Reading a nanobody interface with a Luteitalea OB-fold protein

The target is an OB-fold nucleic acid binding domain protein from Luteitalea, possibly just one domain of it: MSRYSRPVLAVLLALGLAGCAMRAKTIADIRNDPGHYDHRQVEVTGRVTSAYSIPLVPYGLYKIDDGSAEITVLSQQRGTPSKGALVKVRGDVRQVANFGVTSVGLHIEEKDRDIVRR

The starting binder is a nanobody: QVQLQESGGGLVQAGGSLRLSCAASGSTSRIEGAGWYRQAPGKQRELVAVIIDFIAIYADSVKGRFTISRDNAKNTVYLQMDSLRPEDTAVYYCNAELEDDPDRYYWGQGTQVTVSS

Modelled complex:
């Protein structure tokens, strides 16, 4: 049995599993075509360049930069990650949202985040 | 050392407009994120609007009447208040975080807005 046949099968299975995972678009892609992404879930990884935990409410706003552009992320349940943190964010692209208050402007409504390299 | 200075409050008739300003003094650091809050007599301080970059959040009671904005060249945050109502009467406070001092919020001393019917 050739070694190529076994490694190729393993590689194809690994690529197949990776192909089932949603790959995040670049932030630049989102900013260049916000209508296409509106109401769609994305997953992006970026470094926190600014953050503002909003006083007196559980909401926060932070910006992440993936090397292509920056985008603002709205957190509705917790504060923000620290400036400089590398985060993977999953959420919906919105241009306007209402959740007891109204948010305006292109942003990601955070569903989940993972801090990479605490 | 760092202080936020509100201005632009005053007495106005219902239906009128005011523009509040908030500027940081005692620092050259840029305002990272900022917001306006208000407190009427006997009530808790409540969120009015916040801004970071170009994203704004508004309380539903002011949506469509108030606009938060910023001028990065002047390091100043504004609240344009249109179609004012007597229930908008309150002391308005600015809150901000500066870029070089994360995890610390600064509050202004407040500016009175009084809307007569």
């Amino acid at each position: 049995m050739s070694r190529y046949s076994r490694p190729v099968l393993a590689v194809l299975l690994a690529l197949g599993l990776a192909g089932c995972a949603m790959r995040a678009k670049t932030i630049a892609d989102i900013r260049n075509d916000p209508g296409h992404y509106d109401h769609r879930q994305v997953e992006v990884t970026g470094r926190v360049t600014s953050a503002y935990s909003i006083p007196l409410v559980p909401y926060g706003l932070y910006k992440i930069d993936d090397g292509s552009a920056e985008i603002t992320v709205l957190s509705q349940q917790r504060g923000t990650p620290s400036k400089g943190a590398l985060v993977k964010v999953r959420g919906d692209v919105r241009q306007v949202a209402n959740f007891g208050v109204t948010s305006v402007g292109l942003h990601i409504e955070e569903k989940d985040r993972d801090i990479v390299r605490r | 050392q760092v202080q936020l200075q509100e201005s632009g409050g005053g007495l106005v008739q219902a239906g009128g407009s005011l523009r509040l300003s908030c500027a940081a003094s005692g620092s050259t650091s840029r305002i990272e994120g900022a917001g306006w809050y208000r407190q009427a007599p006997g009530k808790q301080r409540e969120l009015v609007a916040v801004i970071i970059d170009f994203i704004a959040i508004y309380a539903d009671s002011v949506k469509g009447r108030f606009t938060i904005s910023r001028d990065n060249a002047k390091n100043t945050v504004y609240l344009q208040m249109d179609s004012l109502r007597p229930e908008d009467t309150a002391v308005y406070y600015c809150n901000a975080e500066l870029e070089d001092d994360p995890d610390r919020y600064y509050w202004g001393q407040g500016t009175q807005v009084t809307v007569s019917s």

Both chains are numbered sequentially, with no antibody numbering scheme. The site on the target includes the strand S50 to S53, the loop I54 to V57, strand residues L61 to K63 and T72, and the stretch from N98 to H107. All structures and outcomes here are computed, so every statement about binding is a prediction from a modeled interface, not a measurement. Each design is compared with its parent, the best design up to that point.

Is G33S/E97S predicted to be deleterious to binding? Yes, severely. In the binder's CDR3, E97 lies against target Y52, a contact the shorter serine cannot hold. Position 33 in CDR1 only grazes that ring as either glycine or serine. The binder settles differently, and its V50 also leaves target Y52. Uncovering the tyrosine may be the cost, though the two mutations share the outcome. The parent stays.

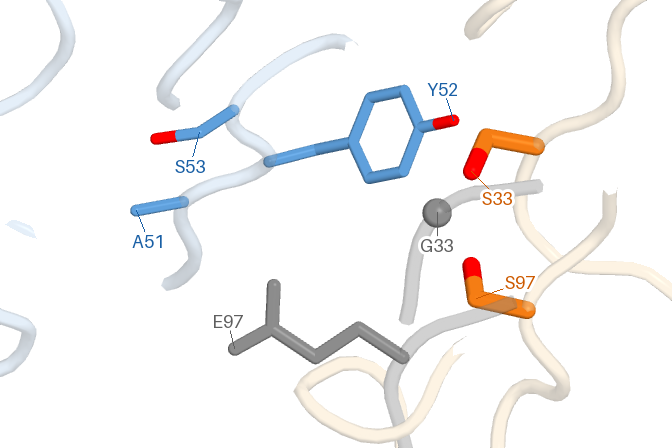
G33S/E97S beside target A51, Y52 and S53, with old side chains gray, new ones orange and target residues blue. Only one of the repeated predictions is pictured each time, with dashes for its possible hydrogen bonds; a bond that most other predictions lack is treated as absent in the text.

Does predicted binding rise after I52R/D53N? No, it falls steeply. In CDR2, binder I52 rests on target A51 and L61; arginine trades these for a hydrogen bond to target S50 and contact with Y52. Binder D53 lies against target K63, which the uncharged asparagine hardly reaches. Losing both a nonpolar fit and an acid beside a lysine plausibly hurts, and the pair is dropped.

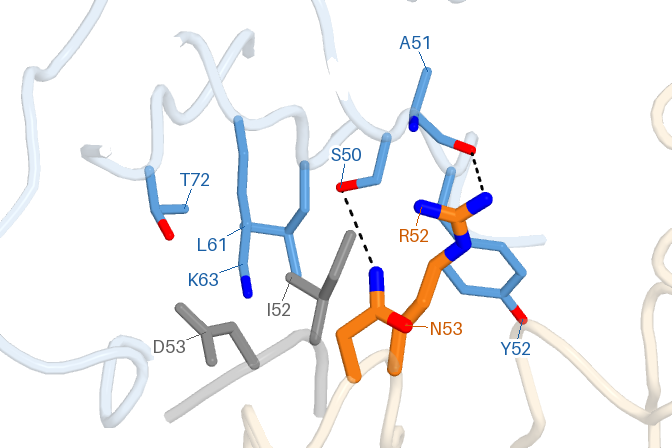
I52R/D53N with target S50, A51, Y52, L61, K63 and T72.

What effect does E97I have on modeled affinity? It increases. Both side chains touch target Y52, but isoleucine offers the ring a wholly nonpolar surface, which probably suits it better than a carboxylate. Elsewhere, binder E32 gains a hydrogen bond to the target A51 backbone, and binder D53 forms a salt bridge with target K63. This design becomes the parent.

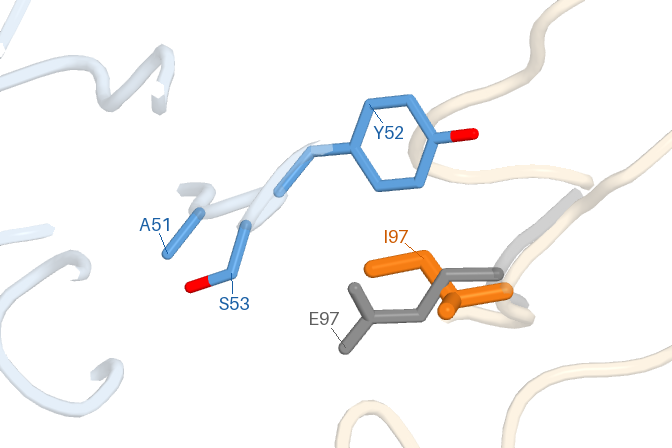
E97I with target A51, Y52 and S53.

Is the Y105R variant predicted to bind worse? Yes, worse. Binder Y105 in CDR3 lies across target Y52, S53 and P55 and hydrogen bonds to the S53 backbone. Arginine keeps only the hydrogen bond, suggesting that the ring's fit matters too. The salt bridges from binder E32 to target K83 and binder D53 to target K63 also go. Tyrosine stays.

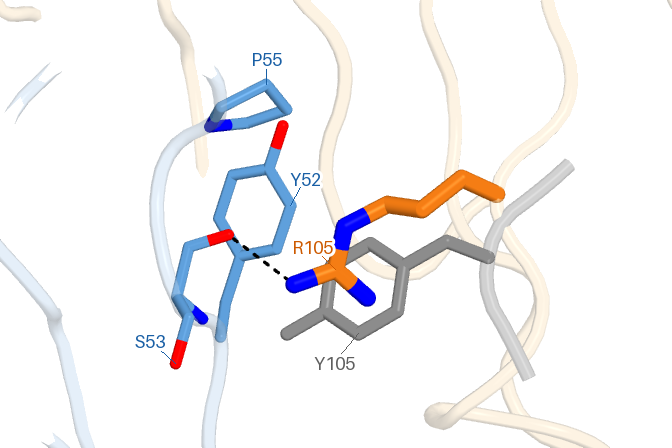
Y105R with target Y52, S53 and P55.

Would you expect A59W to help the binder engage the target? No, it should hinder engagement. Binder A59 in CDR2 just brushes target V101, while tryptophan reaches target V57, Y59 and V101. However, neighboring binder D60 loses its hydrogen bonds to target N98 and T102. The added bulk seems to cost more in polar contacts than it gains in packing, and alanine is kept.

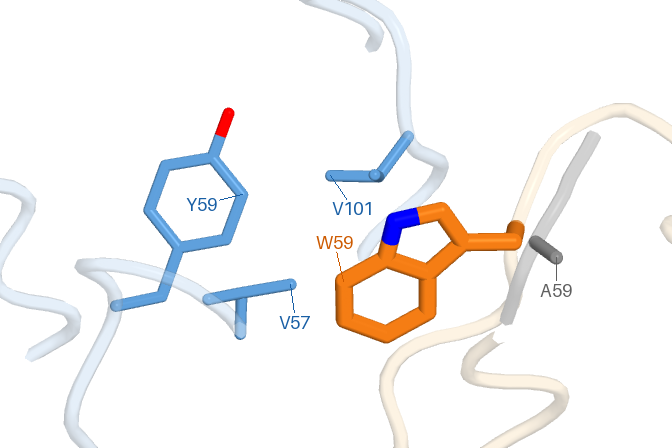
A59W with target V57, Y59 and V101.

Is G33F deleterious to predicted binding? No, it is neutral. Where glycine scarcely meets the target, phenylalanine covers target Y52, I54 and P55. Next door, binder E32 loses its contacts with target S50, A51 and K83, so gain and loss may cancel. The parent is unchanged.

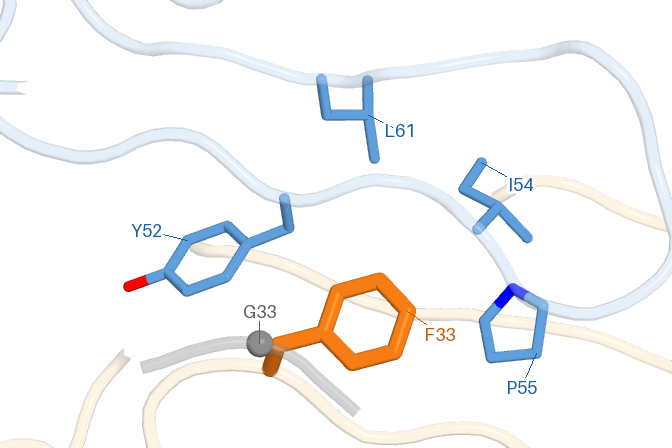
G33F with target Y52, I54, P55 and L61.

Does computed binding rise after E32D/G33V? No, it falls sharply. The shorter acid at binder position 32 gives up target S50, A51 and K83 for a hydrogen bond to Y52, which the new valine also touches. The binder is repositioned, and its A56 loses a backbone hydrogen bond to target V104. That rearrangement may explain the fall, but neither mutation can be singled out, and both are discarded.

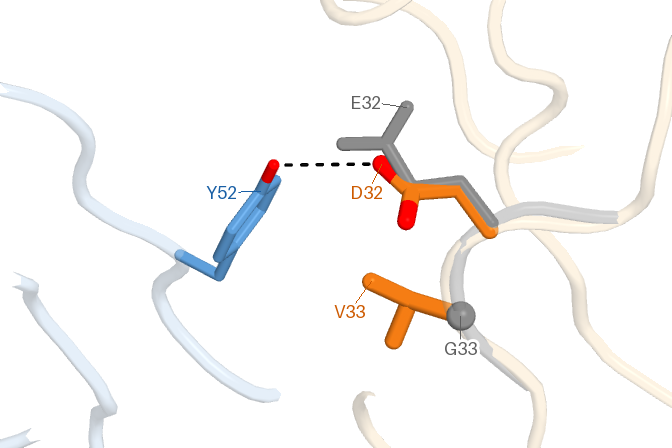
E32D/G33V near target Y52, with the old binder laid onto the new pose.

How does G33S/N95T affect predicted affinity? It decreases greatly. In the parent, binder N95 in CDR3 hydrogen bonds to target Y52, and G33 sits at the edge of that ring. The variant has no reliably modeled binding position, so its contacts cannot be read. Threonine may be too short for the bond, but G33S could equally be responsible. Neither is kept.

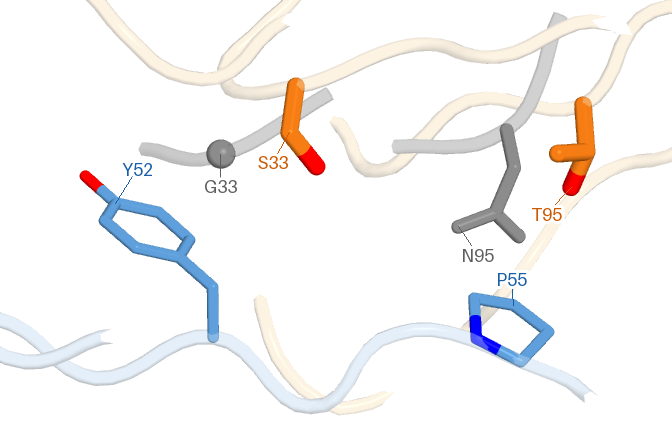
G33S/N95T with target Y52 and P55.

Is the Y58W variant going to bind worse in the model? Yes, worse. Like the tyrosine, tryptophan at this CDR2 position pairs its backbone with target T102 and touches target V104. Binder D60, however, loses its hydrogen bond to target N98. As with A59W, a larger residue may disturb the nearby aspartate. The parent stands.

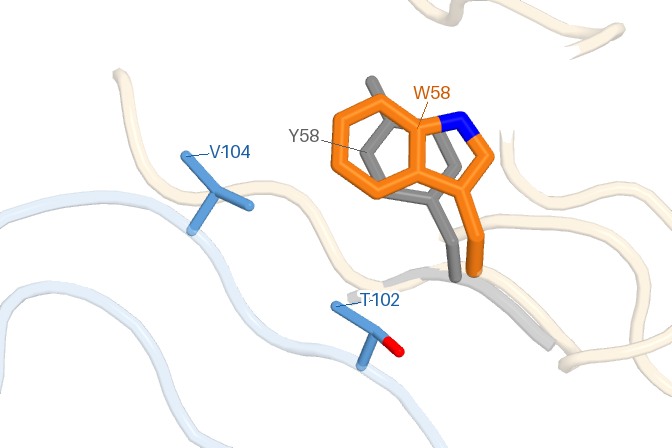
Y58W with target T102 and V104.

Should A56I help the binder engage the target? No, predicted engagement seems unaffected. Binder position 56 in CDR2 hydrogen bonds to target V104 backbone to backbone, which either residue can do. Small packing gains elsewhere accompany lost contacts at binder E32, and the mutation is not carried forward.

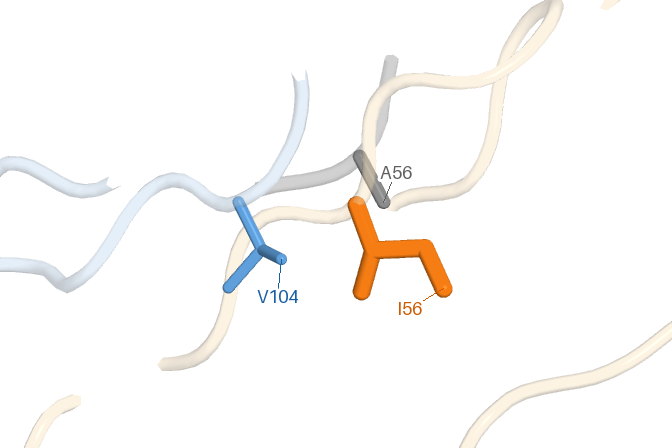
A56I with target V104.

Is D53I expected to be deleterious to binding? Yes, strongly. Binder D53 forms a salt bridge with target K63, although the like-charged target E70 is close. With isoleucine, the model finds no dependable arrangement of the complex. A nonpolar side chain probably suits this charged patch poorly, consistent with the earlier loss in the design containing D53N. Aspartate stays.

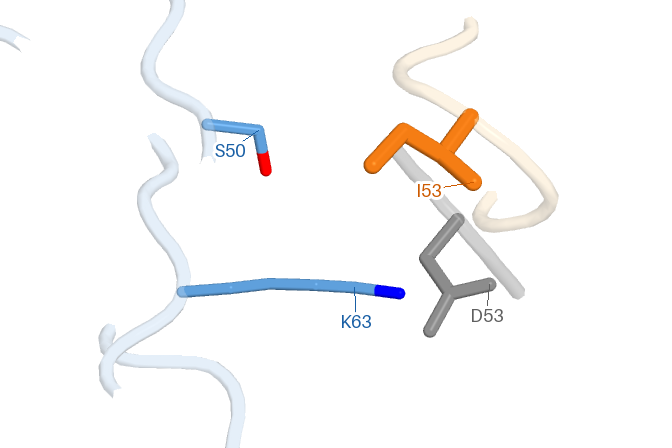
D53I with target S50 and K63.

Does predicted binding rise after Y105H? No, it falls a long way. Histidine keeps contact with target Y52 and P55 and the hydrogen bond to the S53 backbone, but no longer lies against S53. Farther off, binder A56 and Y58 let go of target V104, and binder D60 of target N98. Tyrosine's larger ring may seat the binder better, though the local contacts do not explain why histidine costs so much. The parent remains.

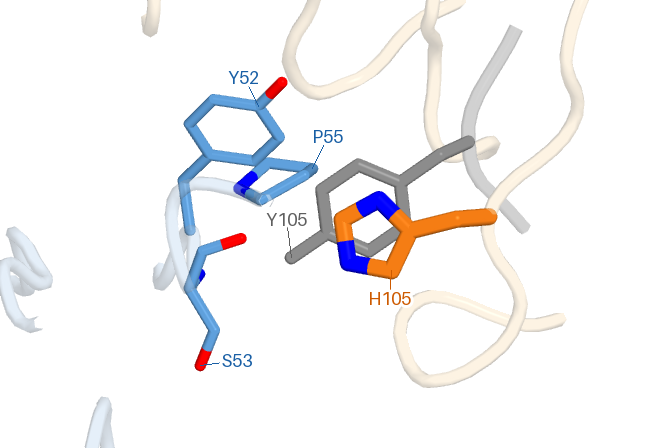
Y105H with target Y52, S53 and P55.

What does I52V/A56K do to computed affinity? It increases. Valine at binder position 52 keeps target L61 and exchanges S50 and A51 for Y52, while binder I55 gains contact with target L61. Lysine preserves the backbone bond to target V104 and adds no evident contact. Repacking around L61 may help, but the contributions cannot be separated. Both mutations enter the new parent.

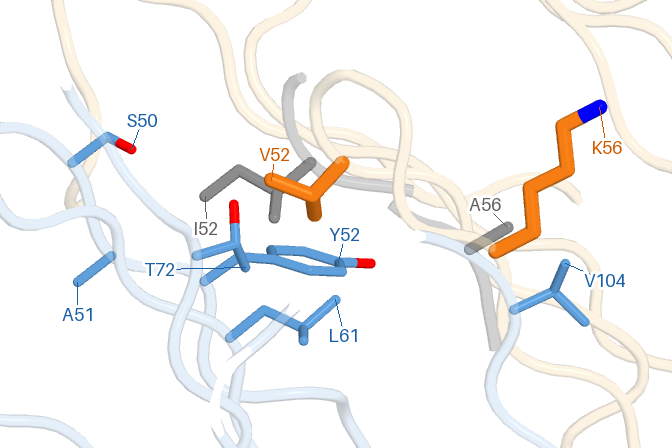
I52V/A56K with target S50, A51, Y52, L61, T72 and V104.

Is the G35L variant expected to bind worse? Yes, much worse. Binder G35 in CDR1 makes only glancing contact with target Y52. Leucine reaches target I54 and P55, but binder E32, V50 and I57 come away from target S50, Y52 and L61, respectively. The side chain probably acts as a wedge where there is little room, so glycine is retained.

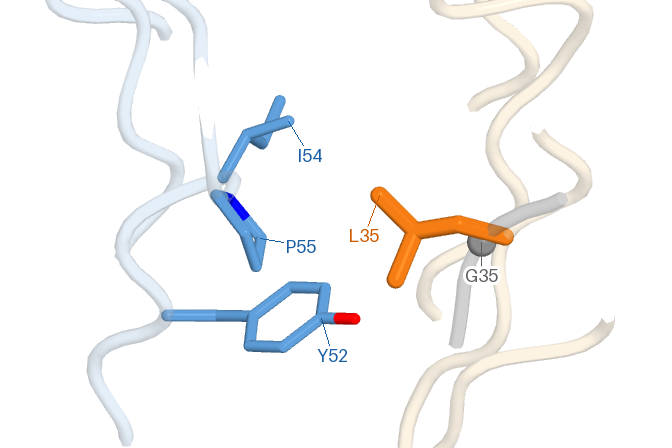
G35L with target Y52, I54 and P55.

Would you expect V52F to help the binder engage the target? Yes, it should help. Valine touches target Y52 and L61; phenylalanine keeps these and extends to target S50, A51, Y62 and T72. Binder D53 also gains a hydrogen bond to target T72, although binder I55 leaves L61. A rigid, nonpolar ring appears to fill this surface more fully than valine, without the charge that arginine brought. This becomes the parent.

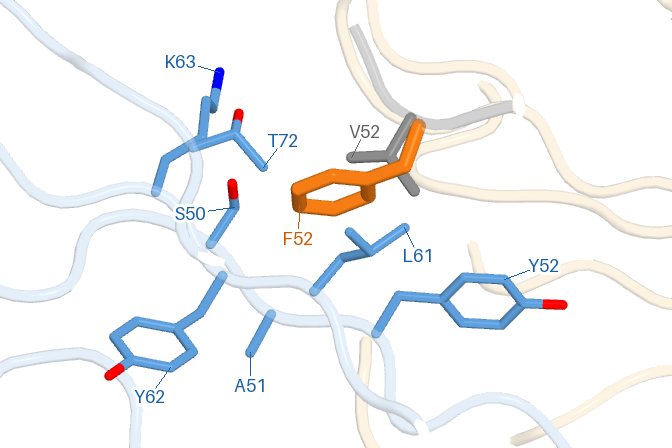
V52F with target S50, A51, Y52, L61, Y62, K63 and T72.

Is F54I/Y58A predicted to be deleterious? No, it is neutral. Binder position 54 in CDR2 only skims target V104 and G105, and also L106 once it is isoleucine. Alanine at binder position 58 keeps the backbone bond to target T102, and the backbone of binder G35 gains a hydrogen bond to target Y52. Neither ring seems essential in this parent, which is retained.

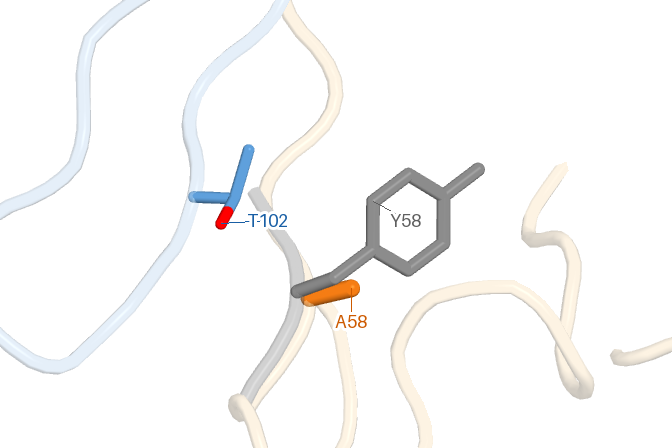
Y58A with target T102.

Does modeled binding rise after A34S? No, it stays flat. Alanine and serine at this CDR1 position both make only marginal contact with target Y52, and the hydroxyl finds no partner on the target. The parent keeps alanine.

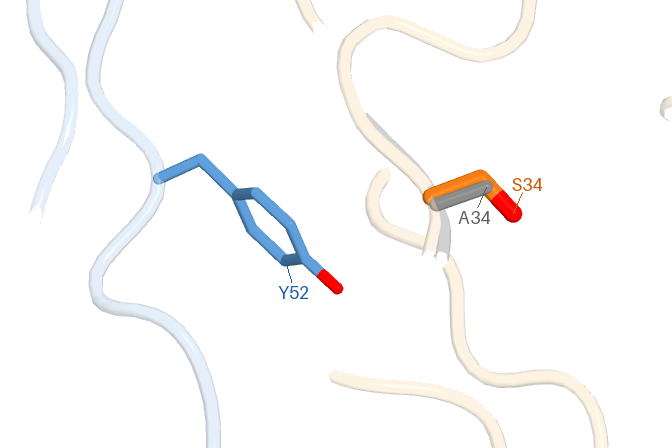
A34S with target Y52.

What is the effect of I97L on predicted affinity? There is no discernible effect. Leucine rests against target Y52 as isoleucine does, suggesting that a nonpolar side chain of this size matters more than its branching. Isoleucine stays.

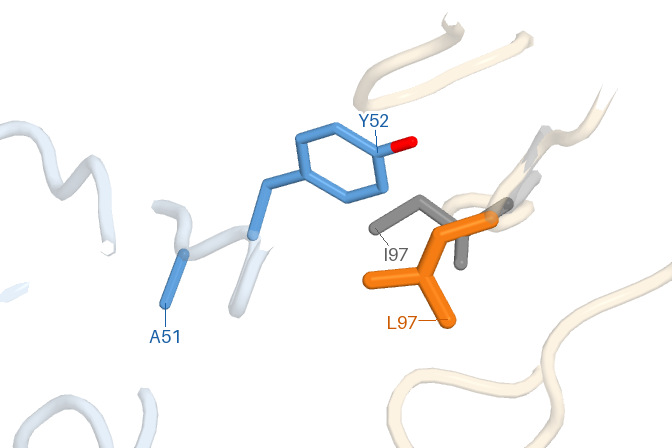
I97L with target A51 and Y52.

Is the I57L/Y58G variant predicted to bind worse? No, about equally. Leucine at binder position 57 in CDR2 holds target L61 and S103 but loses V101, and even glycine at 58 maintains the backbone bond to target T102. Binder K63 leaves target T102, while binder G35 gains a backbone bond to target Y52. Position 58 again appears to work mainly through its backbone, and the parent is kept.

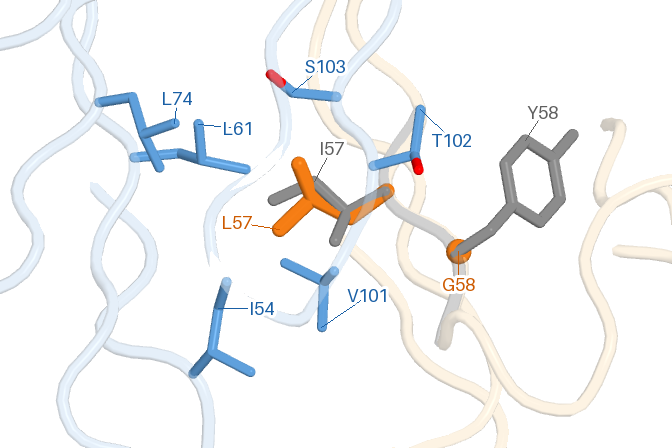
I57L/Y58G with target I54, L61, L74, V101, T102 and S103.

The best design overall carries I52F/A56K/E97I, has a confidently modeled interface and is predicted to bind far better than the start: QVQLQESGGGLVQAGGSLRLSCAASGSTSRIEGAGWYRQAPGKQRELVAVIFDFIKIYADSVKGRFTISRDNAKNTVYLQMDSLRPEDTAVYYCNAILEDDPDRYYWGQGTQVTVSS

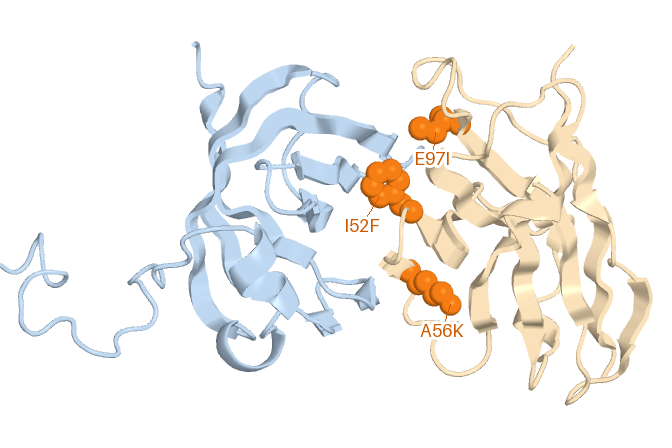
The final complex, with the target pale blue, the binder pale orange and side chains that differ from the start as orange spheres.

The predictions favor a binder that surrounds target Y52 and the neighboring loop through P55. On the binder, that means isoleucine or leucine at 97, tyrosine at 105, and phenylalanine at 52 reaching across to target L61 and T72. Binder N95 adds a hydrogen bond to target Y52, and framework residues Y37, R45, L47 and W107 line the target loop, though none of these is tested alone.

They also favor aspartate at binder position 53 beside target K63, and intact backbone pairing from binder positions 56 and 58 to target V104 and T102, supported by the hydrogen bonds of binder D60. Side chains at binder positions 54, 56 and 58 appear fairly permissive, short of tryptophan at 58.

In the binder, the predictions argue against bulk at 35 or 59, a nonpolar residue at 53, and arginine or histidine at 105. Paired mutations that put serine or valine at 33 also fare poorly, although phenylalanine alone is tolerated there. Extra contact appears to pay only when it leaves the surrounding interface largely in place.